Reading a minibinder interface, change by change

The starting design is a 71-residue minibinder that lays its second strand along a strand of the target and rests its first helix against a neighbouring target helix. The target is a transposase IS110-like N-terminal domain-containing protein from Gammaproteobacteria, possibly just one domain of it. All structures and binding effects here are computed predictions, not measurements.

Target sequence: MTIQTYFGLDNDENSWLLVQRSEGTTVFLRRFKNTVDGLDELSKFIKSRCEKPRIYIKSTGCAALGLLKYLCGIPGIEVVFISQAGFKQYQTCLPKSIIRNSKATSFEAEILADCAERMI

Starting design: QIDNPDYSFSVKGNKIRVITAEPDPSIPEKVRARNRDIVAYGLAGIAAADDDPEKKQKYIDFLEKHLPNLQ

Binder residues 14 to 20 pair through backbone hydrogen bonds with the stretch from target Gly76 to Ser83. Along the binder's helix, Ala40 faces target Leu68 and Lys69, Ala44 faces Leu65, and Ala47 faces Phe81. Each step changes the running best, which at first is this design.

1. Take p.Thr20Trp with p.Ala47His: good idea or bad idea for binding? Bad idea; predicted binding drops. On the binder's second strand, Thr20 hydrogen-bonds to the backbone of target Ile74, Gly76 and Ile77. Tryptophan keeps the strand pairing but loses the bonds made by the hydroxyl. In the helix, His47 reaches target Ser59 and still meets Phe81, but gives up a backbone bond to Thr60. Either change could be responsible.

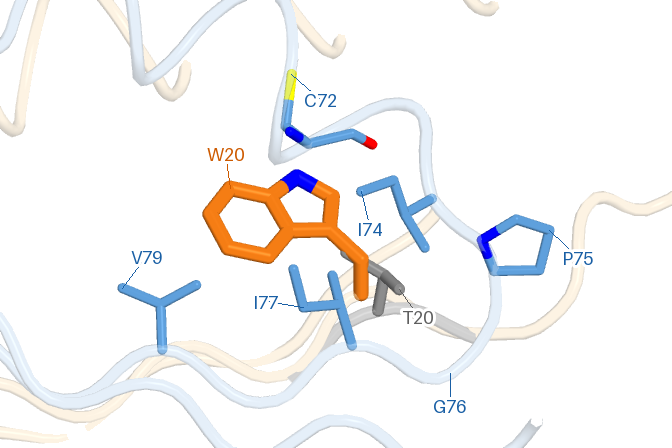
The change p.Thr20Trp beside target Cys72, Ile74, Gly76 and Ile77, with the old side chain gray, the new one orange and target residues blue. The close-ups each come from a single predicted structure, whose polar contacts are dashed; the text counts only contacts that most of the models share.

2. Would p.Thr20Trp with p.Ala40Tyr be a gain or a loss for binding? A predicted loss. The complex cannot be modelled reliably, so there are no new contacts to read. Large rings replace small side chains at target Ile77 and Leu68, making crowding plausible, though tryptophan is never tested alone.

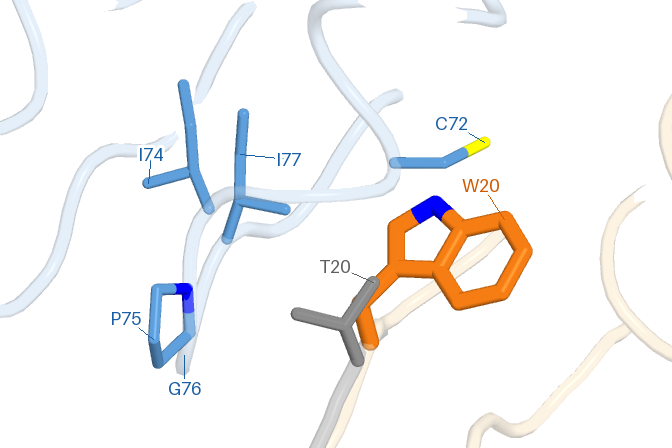
The change p.Thr20Trp near target Cys72, Ile74, Pro75 and Ile77.

3. Does the variant with p.Ile16Leu and p.Val18Ile enhance binding? Yes, it is predicted to. Both binder strand positions previously offered only backbone hydrogen bonds, to target Phe81 and Val79. Those remain, and now Leu16 leans against Phe81 while Ile18 touches both residues. The reshaped and lengthened side chains probably cover this hydrophobic patch better, although the credit cannot be divided. Both changes enter the running best.

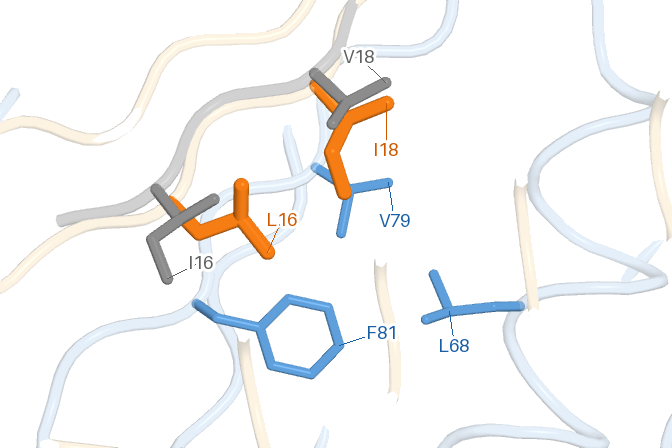
The changes p.Ile16Leu and p.Val18Ile with target Leu68, Val79 and Phe81.

4. Can you say whether p.Ile18Ala with p.Ala44Glu raises binding? It doesn't; it lowers predicted binding. Ala18 keeps the strand pairing but no longer reaches target Val79 or Phe81. In the binder's helix, Glu44 extends beyond target Leu65 and hydrogen-bonds to the backbone of Gly66, Leu67 and Leu68. Those bonds may not repay the lost hydrophobic contact or the cost of placing a charge among leucines.

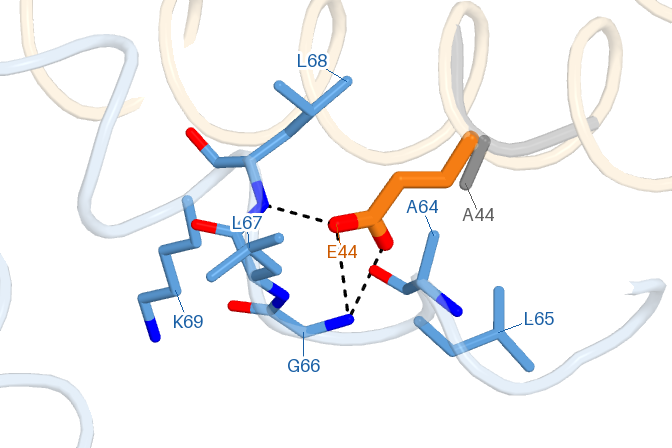
The change p.Ala44Glu against the target stretch from Ala64 to Lys69.

5. Would p.Leu43Ala leave the binder binding any differently from the running best? No, essentially no differently in the prediction. Leu43, in the binder's helix, only grazes target Leu68 and Cys72, and alanine still brushes Leu68. The leucine seems to add little directly. Binder Ile18 also slips off target Val79 and Phe81 without evident cost. Leu43 stays.

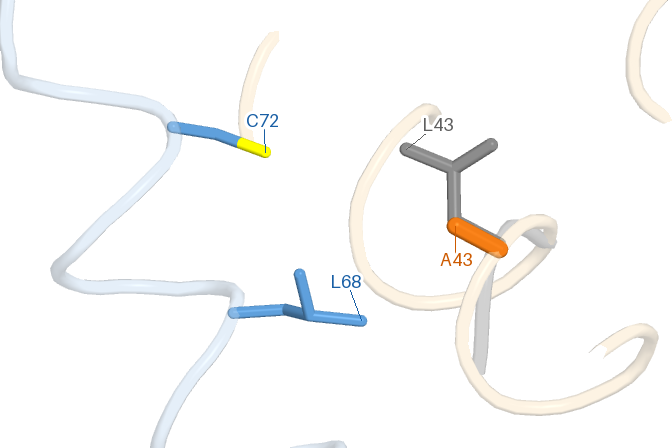
The change p.Leu43Ala near target Leu68 and Cys72.

6. Now p.Arg17Lys: good idea or bad idea? Neither, really. Predicted binding holds steady. Like arginine, lysine at this binder strand position forms a salt bridge with target Glu78 and lies across Val80. Either long, positive side chain appears to serve, and the running best keeps Arg17.

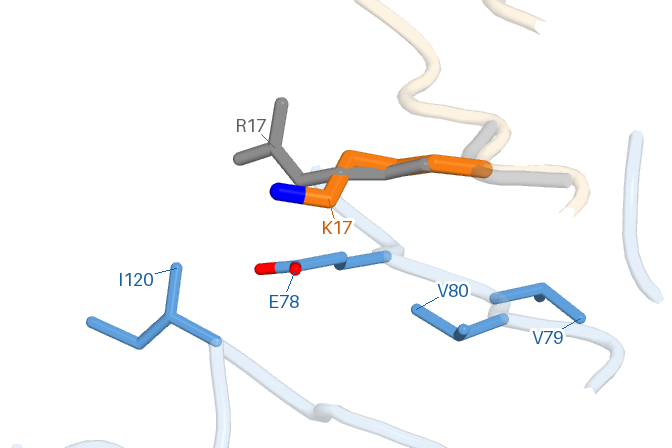
The change p.Arg17Lys with target Glu78, Val80 and Ile120.

7. Is p.Ala44Val a gain or a loss? A loss, as modelled. Valine meets target Leu65 just as alanine does, but along the same binder helix Arg36 parts from target Cys72 and Ala48 from Gly61. A branched side chain here may nudge the helix out of its close fit.

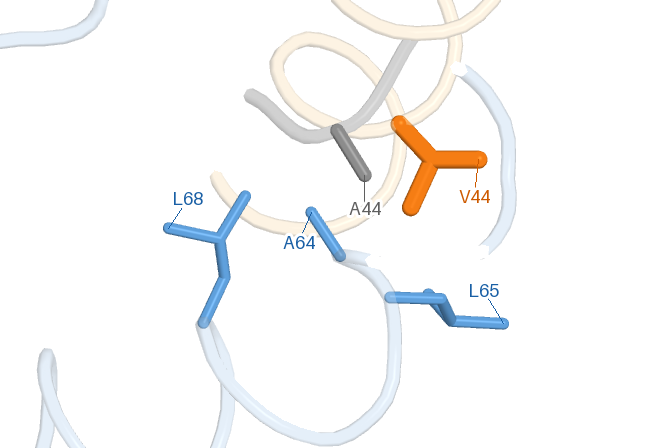
The change p.Ala44Val facing target Ala64, Leu65 and Leu68.

8. Does the p.Tyr7Phe variant enhance binding? No, computed binding is about the same. This residue on the binder's first strand rests against target Cys72 with or without its hydroxyl, suggesting that the ring supplies the contact. Binder Arg36 loses touch with Cys72, at no apparent cost. Tyr7 is retained.

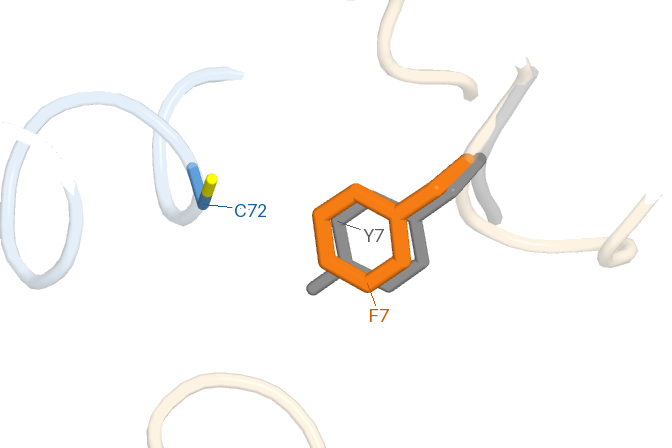
The change p.Tyr7Phe beside target Cys72.

9. Can you tell whether p.Asn14Arg raises binding? It doesn't; predicted binding is flat. In the binder loop before the second strand, arginine preserves the backbone bond to target Ser83 and the contact with Gly86, then adds contact with Ala85 and a hydrogen bond to Gln89. Such a bond may gain little when it competes with water and pins a flexible side chain. Asn14 remains.

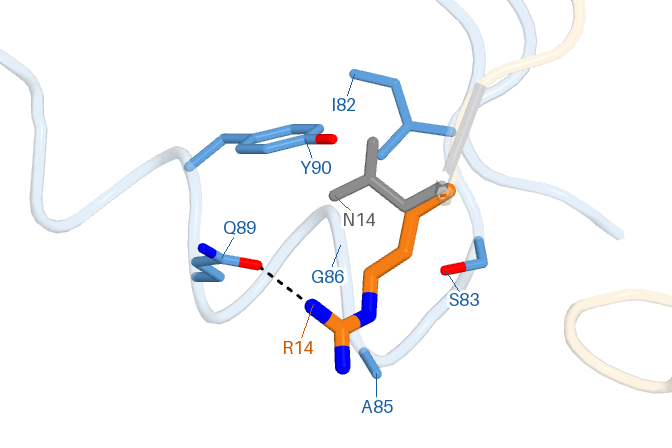
The change p.Asn14Arg near target Ser83, Ala85, Gly86 and Gln89.

10. Would p.Ile18Phe with p.Ala44Lys bind any differently from the running best? Yes, far more weakly by prediction. No dependable bound arrangement emerges. The ring may be too large for the space binder Ile18 fills at target Val79 and Phe81, and lysine brings length and charge to where Ala44 meets target Leu65. Their effects cannot be separated.

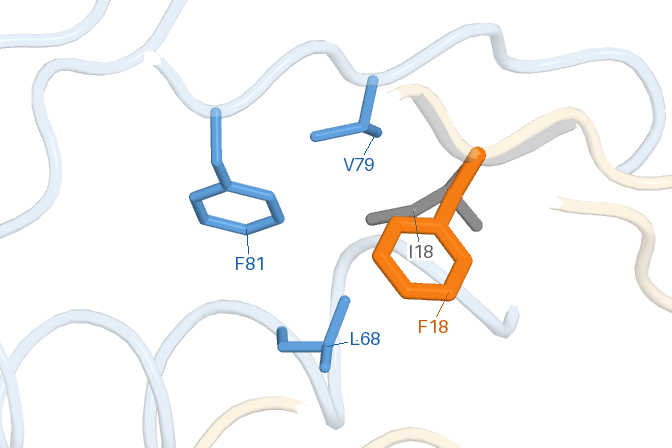
The change p.Ile18Phe with target Leu68, Val79 and Phe81.

11. How about p.Leu16Arg: good idea or bad idea? Bad idea; predicted binding drops sharply. Binder Leu16 sits against target Phe81, whereas with arginine the binder's placement becomes uncertain. This change stands alone, so the likely lesson is that a long, charged side chain suits this hydrophobic spot poorly.

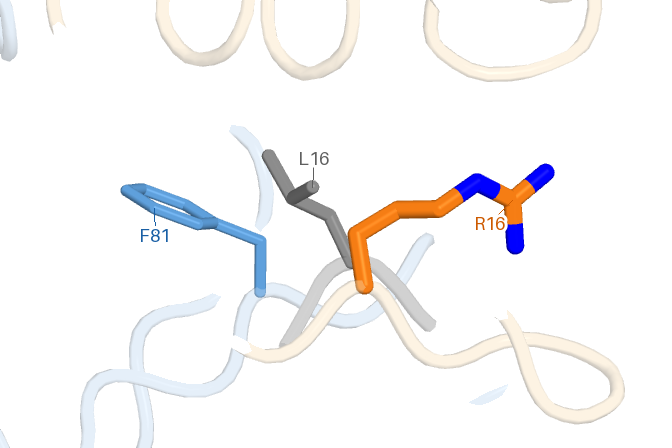
The change p.Leu16Arg beside target Phe81.

12. Would p.Leu16Met with p.Arg36Gly be a gain or a loss? A large predicted loss. Met16 keeps both the backbone bond and the side-chain contact with target Phe81, while Gly36 gives up arginine's contact with target Cys72. That contact also vanishes harmlessly in step 8, so it hardly explains the fall. Glycine may destabilize the binder's helix, but methionine cannot be ruled out.

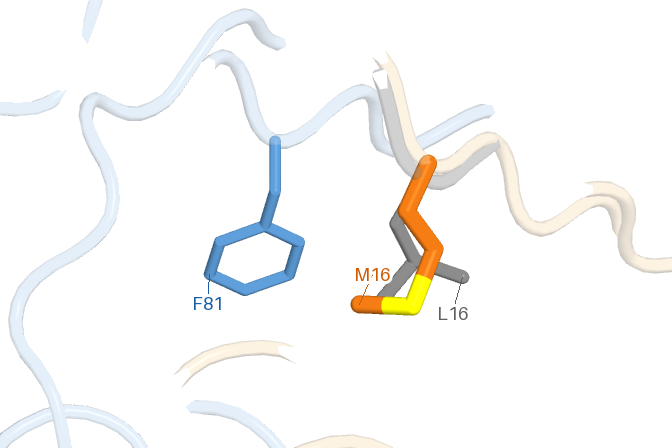
The change p.Leu16Met beside target Phe81.

13. Does the p.Ala44Leu variant enhance binding? No, it reduces predicted binding. Leucine touches target Ala64 as well as Leu65, but binder Ala48 leaves target Gly61, Ile18 leaves Val79, and Asp50 loses its bond to the Gln84 backbone. As with valine, extra bulk seems to disturb how the helix sits.

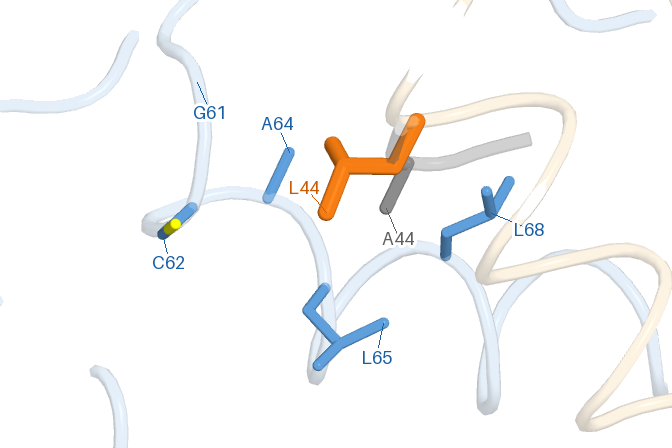
The change p.Ala44Leu near target Gly61, Ala64, Leu65 and Leu68.

14. Can you say whether p.Leu43Met raises binding? It doesn't; modelled binding falls. Methionine only skims target Leu68, while binder Ile18 loses target Phe81 and Ala47 loses a backbone bond to Ser59. Alanine at this position brings the same losses without a penalty, so the contacts leave this result unexplained.

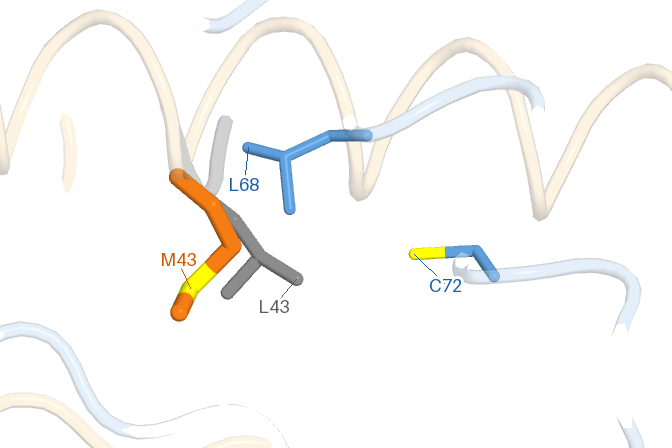
The change p.Leu43Met near target Leu68 and Cys72.

15. Would p.Ala40Ile leave the binder binding any differently? Yes, it is expected to bind more strongly. Isoleucine keeps alanine's contacts with target Leu68 and Lys69 and extends to Cys72. Some contacts elsewhere lapse, including that of binder Arg36 with Cys72, while binder Asp51 gains a hydrogen bond to target Ser83. This helix position apparently has room for a medium-sized hydrophobic group. Ile40 joins the running best.

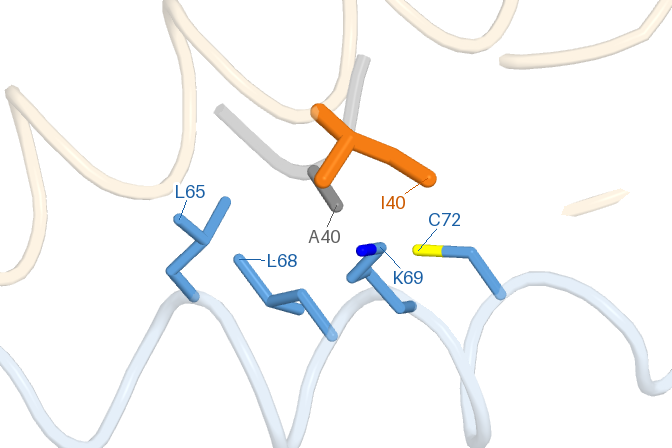
The change p.Ala40Ile facing target Leu65, Leu68, Lys69 and Cys72.

16. And p.Asp50Met: good idea or bad idea? Good idea; predicted affinity rises. In the loop after the binder's helix, Asp50 touches target Ser59, Ser83 and Gln84 and hydrogen-bonds to the Gln84 backbone. Methionine keeps only the serine contacts, but neighbouring Asp51 takes over the backbone bond in place of its bond to Ser83. An uncharged side chain may be easier to bury here while its neighbour does the polar work. Met50 is carried forward.

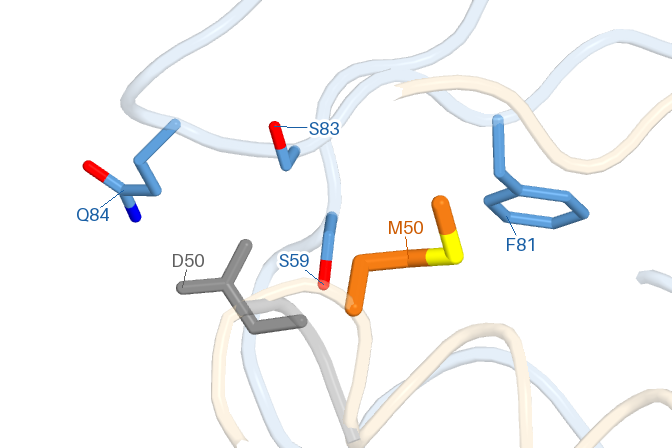
The change p.Asp50Met with target Ser59, Phe81, Ser83 and Gln84.

17. Would p.Ile2Leu be a gain or a loss? Neither one, by prediction. In the binder's N-terminal loop, neither side chain makes lasting contact with the target, which probably explains why the swap matters so little. Ile2 stays.

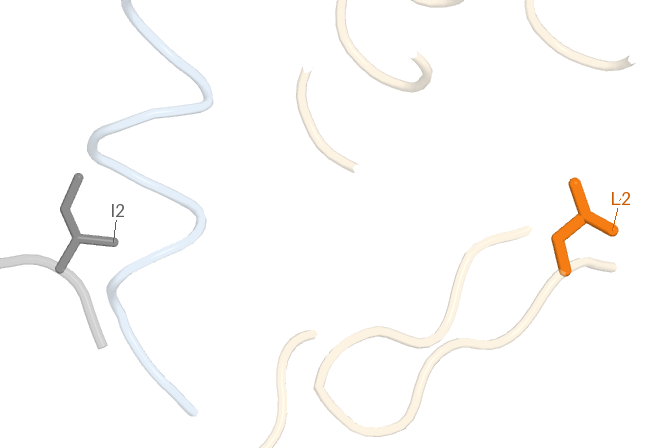
The change p.Ile2Leu, with the old binder laid onto the new pose and no target residue close enough to draw.

The best design overall comes from step 16 and carries p.Ile16Leu, p.Val18Ile, p.Ala40Ile and p.Asp50Met. It is predicted to bind far better than the start, with a confidently modelled interface.

Final design: QIDNPDYSFSVKGNKLRIITAEPDPSIPEKVRARNRDIVIYGLAGIAAAMDDPEKKQKYIDFLEKHLPNLQ

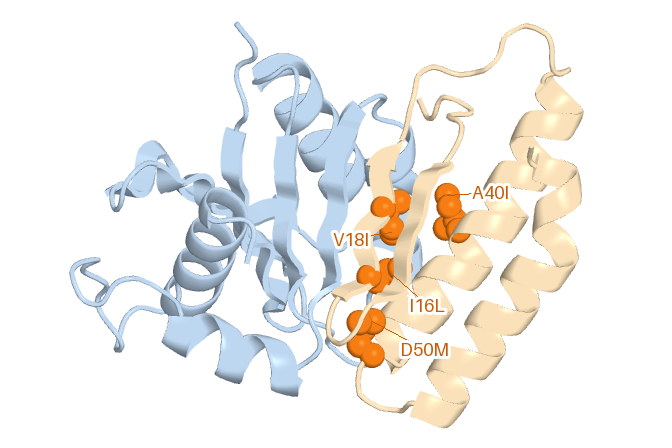
The whole final complex, with the target pale blue, the binder pale orange and the side chains that differ from the start as orange spheres.

What does this target want from a binder? The predictions favor a strand paired with target Gly76 to Ser83, carrying aliphatic side chains at binder positions 16 and 18. In the final model, Leu16 covers target Phe81 and Ile18 settles against Leu68. Arginine or lysine at position 17 complements target Glu78, and Thr20 offers a hydroxyl to the target backbone around Gly76.

On the binder's helix, they favor isoleucine at position 40, against target Leu68 and Cys72, and small alanine at 44, against Ala64 and Leu65. In the following loop, they favor methionine at 50 between target Ser59 and Ser83, with Asp51 bonding to the nearby target backbone.

They argue against arginine at binder position 16, added bulk at 44 and methionine at 43. Large rings at 18, 20, 40 or 47, alanine at 18, methionine at 16 and glycine at 36 call for caution, although each appears only in paired changes. The swaps tried at 2, 7 and 14 make little predicted difference, even where they add contacts.